Engineer: The target is the DNA translocase FtsK from Bacillota.

Target sequence: MFIFFKRRFWNSGILDETFKSFCIGANVESAVVGTSITKYEIKLATGTKVSRVVNLSDDLALALAAKDTRIEAPIPGKSLVGVDIPNA

Starting nanobody: EVQLVESGGGLVQPGGSLRLSCTTSTSISSLDAVGWYRQAPGKQRELVASIVNNRIPVYADSMKGRFTISRDNARNTVFLEMNNLTTEDTAVYYCNARLEINPDKDPDYWGQGTQVTVSS

Computed backbone of the complex, before any changes:
């Protein structure tokens, strides 16, 4: 059973719904699965302030039932925001 | 039941490229996840790449940049483009699909696998 990978697929959907419920023009563009964390790469709609995603960090942790979240805004060299979720 | 048929495997030299195809018996847009796993001899099956929620590519970190997942919904086909291959990419590559990504309830559907061999 690949339960580890199933959880990361589930989380991408939760992130999109959370952004939608807070009326933030943001969506998951892709995800990268590492050994200890998964990085969700978030695309912001034109005119959406990065601070709106950064200020959501506690709500994202709650929605994902995650102990820690880390937001990288912006990801160096990309027009994307990173949300790092520990692999449990 | 979802049936998956892989093709495009074969023998390639290091530094080479291959494109794998997976054709599904149902509409790809009805699948919550469809993608690729691989299993090398003596190793556990591991994620390569998957398209989740019909739009979000998810990659294993070691594959990002070299491998690209894509799809053609009209042909019910998912592709894996593999570039700059090394001998460590030698494995059987499996197509995998899920109707629902809820971890508690959904069965996985698997293809028969296609062999990729990287050798000089």

Analyst: All structures here are modelled, and all effects on binding are predicted rather than measured.

Engineer: What does P57L/L99I do to the starting binder?

Analyst: Predicted affinity holds level, so the start remains the running best. L57 keeps the backbone hydrogen bond to target A31 and adds one to E29, but gives up proline's contact with S30. Binder K64 also loses its salt bridge to target E41. Position 99 has no steady contact either way.

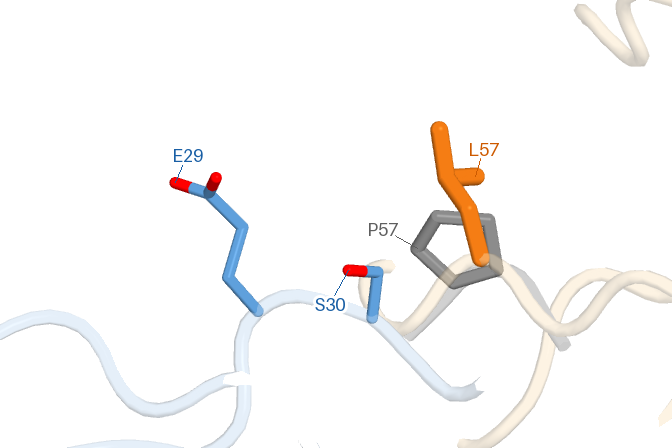
P57L beside target E29 and S30, with the old side chain gray, the new one orange and target residues blue. Each close-up shows one of several predicted models, with close polar atoms joined by dashes; the discussion ignores those that don't recur across predictions.

Engineer: What about R98H, in CDR3?

Analyst: Predicted affinity rises sharply, making this the running best. Arginine held a positive charge near target K6, whereas histidine rests against both K6 and F9. Nearby, binder N102, P103 and K105 gain contacts with target W10, R7 and K6, respectively. A compact, mostly neutral ring probably eases repulsion and lets the loop settle.

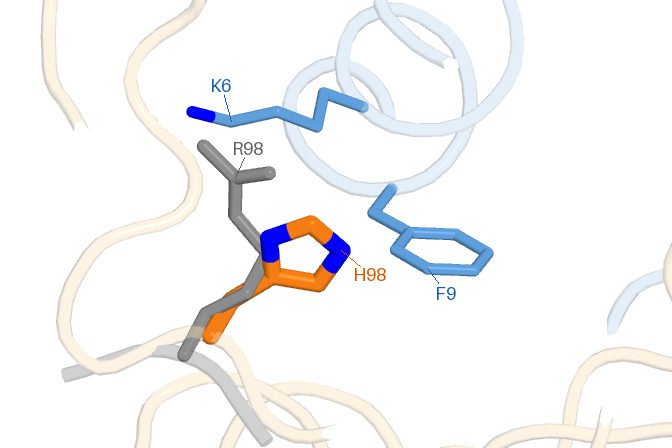
R98H with target K6 and F9.

Engineer: And I101P/D106Y, in the same loop?

Analyst: The pair lowers predicted affinity. Isoleucine touched target F9 and W10, but proline keeps only W10, and Y106 merely grazes target F2 and K6. New contacts from binder P103 and D108 to K6 don't compensate. Losing F9 may matter, though neither mutation is isolated.

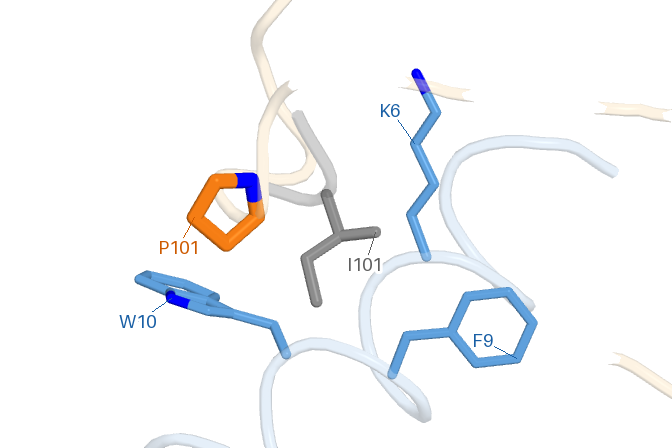
I101P with target K6, F9 and W10.

Engineer: How does R55L, in CDR2, fare?

Analyst: Predicted affinity falls steeply. Arginine formed a salt bridge with target D16 and a hydrogen bond to the V28 backbone. Leucine's side chain can do neither and finds no steady partner. Several CDR3 contacts vanish too, suggesting that R55 is an anchor.

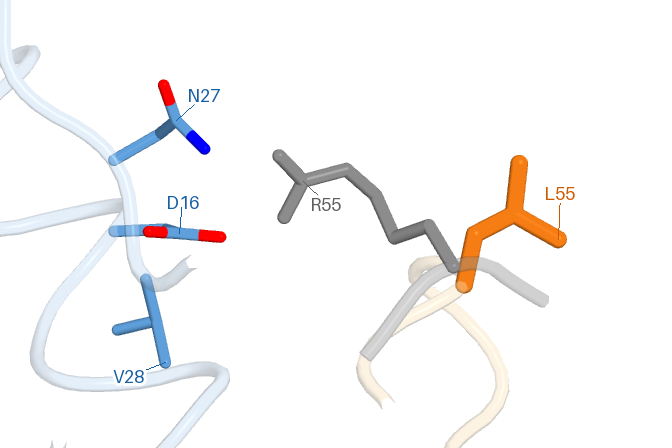
R55L with target D16, N27 and V28.

Engineer: What happens with P103F, in CDR3?

Analyst: There is a large fall in predicted affinity. Proline lay against target R7 and W10, while phenylalanine trades W10 for I3. Binder N102 also leaves W10, and binder L47 and K105 lose target F5 and K6. The bulkier, less constrained residue may disturb the loop's fit.

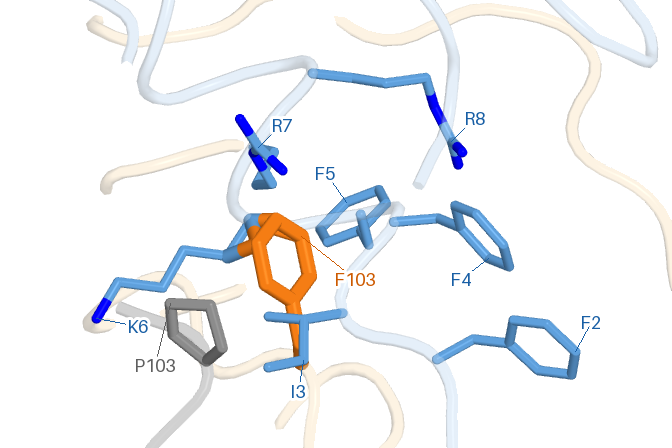
P103F with target F2 through R8, the old binder laid onto the new pose.

Engineer: And P57I, in CDR2?

Analyst: Predicted affinity hardly moves, so proline stays. Contact with target S30 goes, but the backbone hydrogen bond to A31 survives, as it did with leucine. The backbone seems to matter most here.

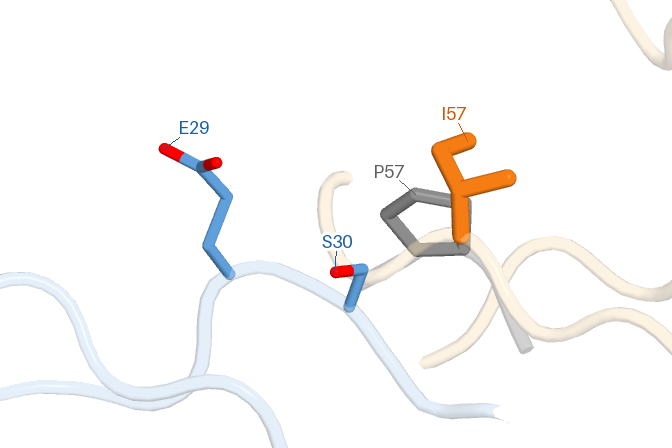
P57I with target E29 and S30.

Engineer: What does nearby Y59F do?

Analyst: It leaves predicted affinity about the same and isn't kept. Both residues bond to target A31 and V33 through the backbone, so the hydroxyl appears dispensable.

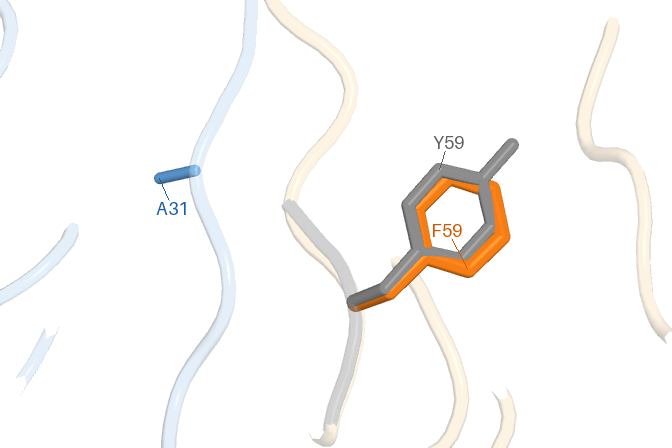
Y59F with target A31.

Engineer: How about K105P, in CDR3?

Analyst: Predicted affinity falls. The lysine's backbone made a hydrogen bond with target K6, while proline has no lasting contact. Binder Y37 and P103 also lose target F5 and R7. Proline's restricted geometry may bend the loop unfavorably.

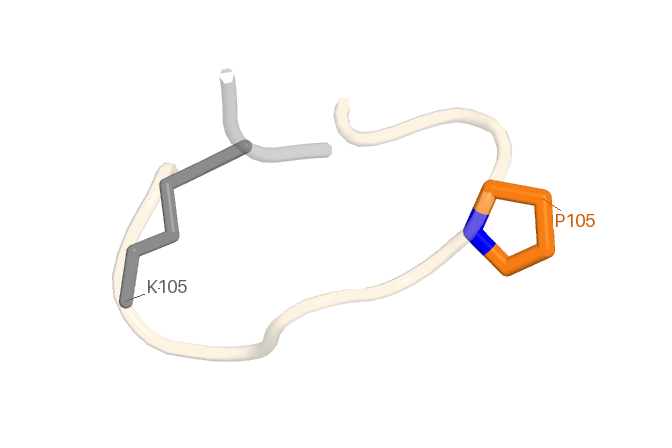
K105P, the old binder laid onto the new pose, with no target residue close enough to draw.

Engineer: What comes of D32E/Y59R?

Analyst: Predicted affinity rises, and both join R98H in the running best. R59 keeps the backbone bonds, adds contact with target V32 and forms a salt bridge with E41, despite the positive K78 nearby. It takes these side-chain contacts over from binder K64. Position 32, in CDR1, has no steady contact before or after, so R59 is the likelier contributor, but this trial cannot separate them.

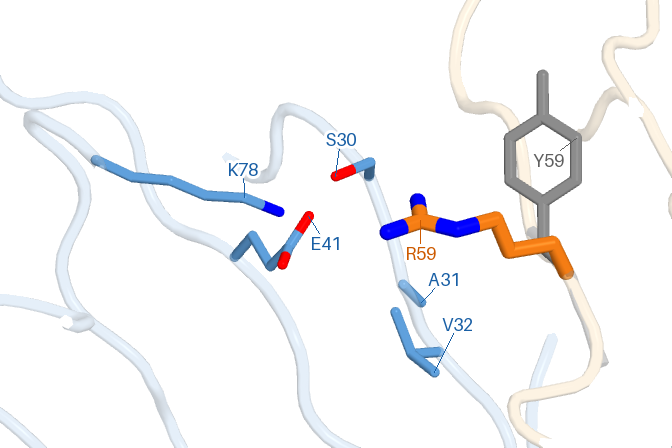
Y59R with target S30, A31, V32, E41 and K78.

Engineer: And P103E?

Analyst: That lowers predicted affinity. Glutamate only brushes target W10, where proline sat against both R7 and W10, and binder N102 loses its backbone bond to target K6. Together with P103F, this suggests proline's compact ring suits the site.

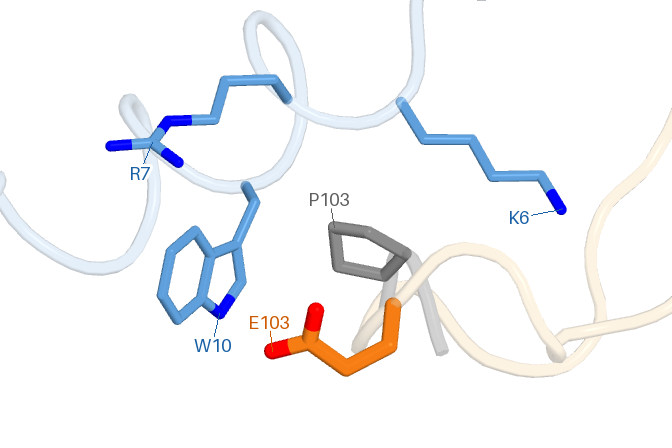
P103E with target K6, R7 and W10.

Engineer: What does H98W give?

Analyst: A fall in predicted affinity. Tryptophan touches target K6 and F9, while histidine in the current model touches only K6, and binder D106 gains a salt bridge to K6. However, binder N102 loses both K6 and W10. The larger ring may displace the loop.

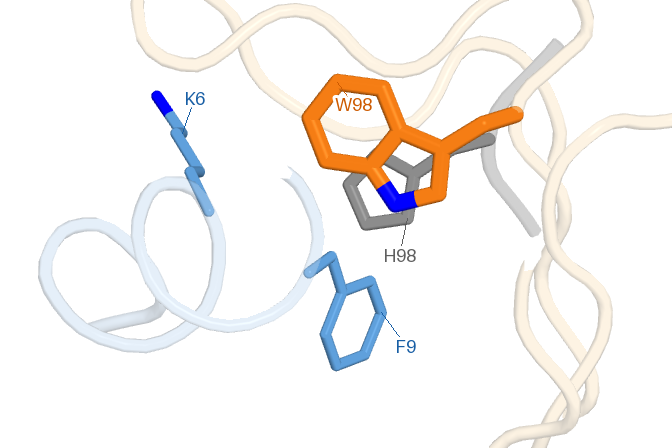
H98W with target K6 and F9.

Engineer: How does V52W, in CDR2, compare?

Analyst: Predicted affinity is essentially unchanged, so valine stays. Valine touched only target F9, and tryptophan adds F5, R8 and S12. Neighboring contacts rearrange, though, with binder framework residues Y37 and L47 losing F5. The gains and losses plausibly cancel.

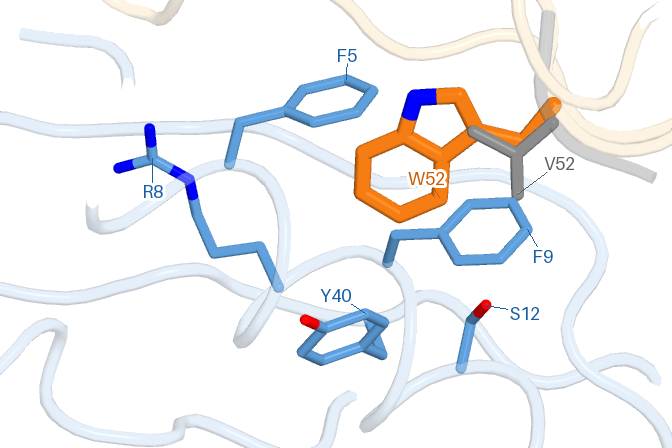
V52W with target F5, R8, F9, S12 and Y40.

Engineer: What about D108G, in CDR3?

Analyst: Predicted affinity drops. Aspartate only skimmed target F2 and glycine makes no steady contact, which explains little. The effect may be indirect, since binder N102 loses its bond to target K6, and P103 comes away from target R7 and W10.

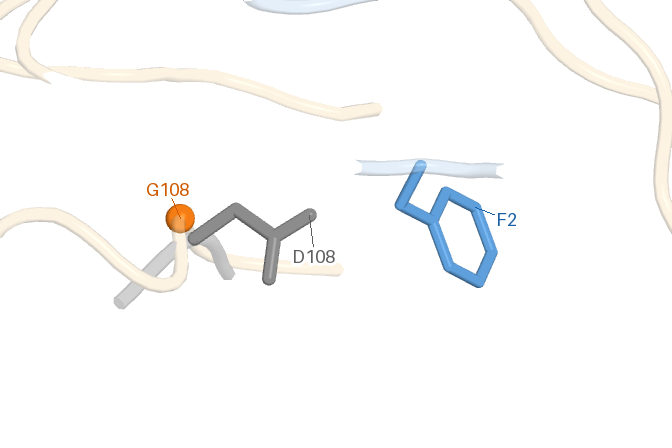
D108G with target F2.

Engineer: And D106G?

Analyst: Predicted affinity rises, and the mutation enters the running best. Aspartate's backbone made a hydrogen bond with target K6, which glycine scarcely reaches, so the contacts don't explain the gain. Glycine's flexibility might relieve loop strain.

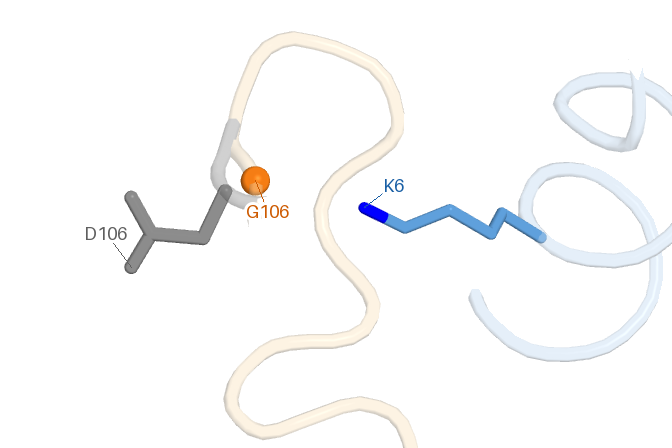
D106G with target K6.

Engineer: What does I56V do, in CDR2?

Analyst: Predicted affinity stays level, and isoleucine is retained. The shorter valine keeps target S30 but loses V28, suggesting that this contact contributes little.

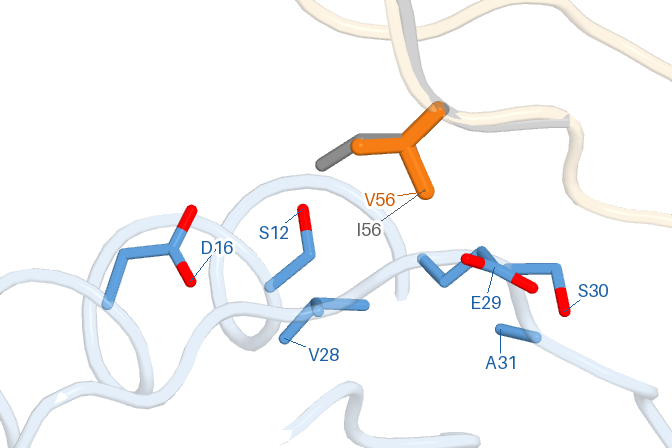
I56V with target residues including V28 and S30.

Engineer: What about V52W, now with G106 present?

Analyst: Here predicted affinity falls. Tryptophan again reaches beyond target F9 to F5, R8 and S12, and binder Y37 again loses F5. This time binder R45 loses target F2 as well. The cost of the extra bulk may depend on the rest of the binder.

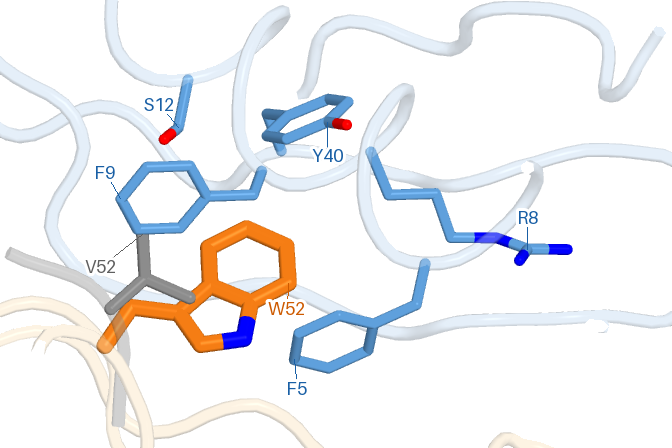
V52W in the G106 binder, with target F5, R8, F9, S12 and Y40.

Engineer: And R59D/I101V?

Analyst: Together they bring predicted affinity down. D59 keeps the backbone bonds but loses target V32 and the salt bridge to E41, which it could repel. V101 still touches target F9 and W10, and binder G106 gains a backbone bond to target K6. The charge reversal is the likelier cause, although it isn't tested alone.

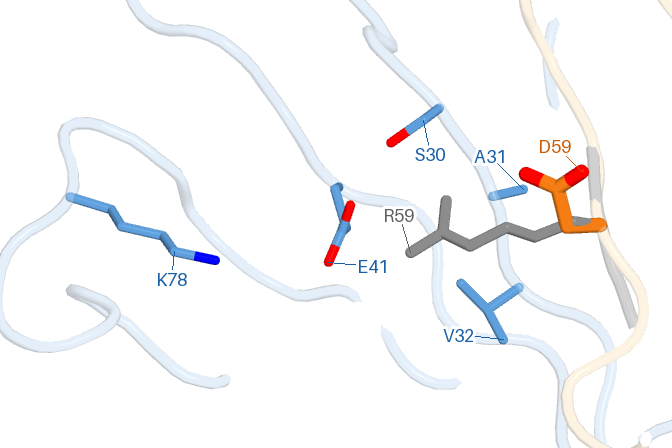
R59D with target S30, A31, V32, E41 and K78.

Engineer: Which design is best overall?

Analyst: The one carrying D32E/Y59R/R98H/D106G. Its predicted affinity is far above the start's, and its interface is modelled with confidence.

Final sequence: EVQLVESGGGLVQPGGSLRLSCTTSTSISSLEAVGWYRQAPGKQRELVASIVNNRIPVRADSMKGRFTISRDNARNTVFLEMNNLTTEDTAVYYCNAHLEINPDKGPDYWGQGTQVTVSS

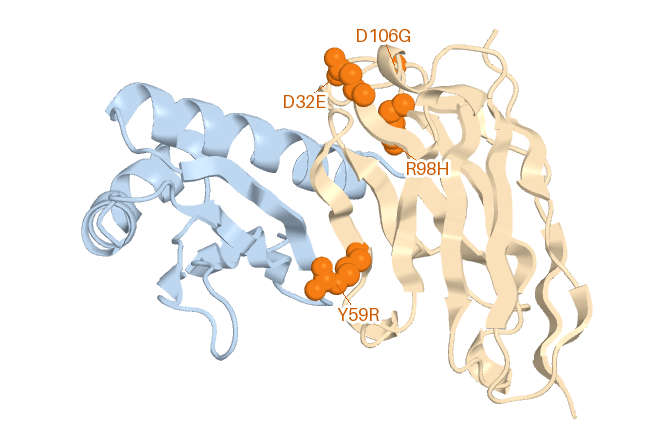
The whole final complex, target pale blue and binder pale orange, with side chains that differ from the start as orange spheres.

Engineer: What does this target want from a binder?

Analyst: The predictions favor covering the target's aromatic F2, F5, F9 and W10, largely with nonpolar surface. Binder Y37, R45, L47 and W110 supply it from the framework, helped by the small A33, S50, V52 and V58 around F9 and by I101 across F9 and W10. In CDR3, they favor a compact, mostly neutral histidine at 98, proline at 103 and glycine at 106, with the loop's backbone hydrogen bonding to target K6.

Along the target's strand, binder positions 57, 59 and 61 pair by backbone with A31 and V33, and 57 tolerates other aliphatic side chains. Arginine is favored at 55, facing target D16, and probably at 59, facing target E41.

The predictions argue against removing R55, placing arginine or tryptophan at 98, replacing P103, and introducing proline at 105 or glycine at 108. Proline at 101 and aspartate at 59 are suspect, though seen only alongside other mutations. Tryptophan at 52 adds contacts without raising predicted affinity, so each new contact needs weighing against those it displaces.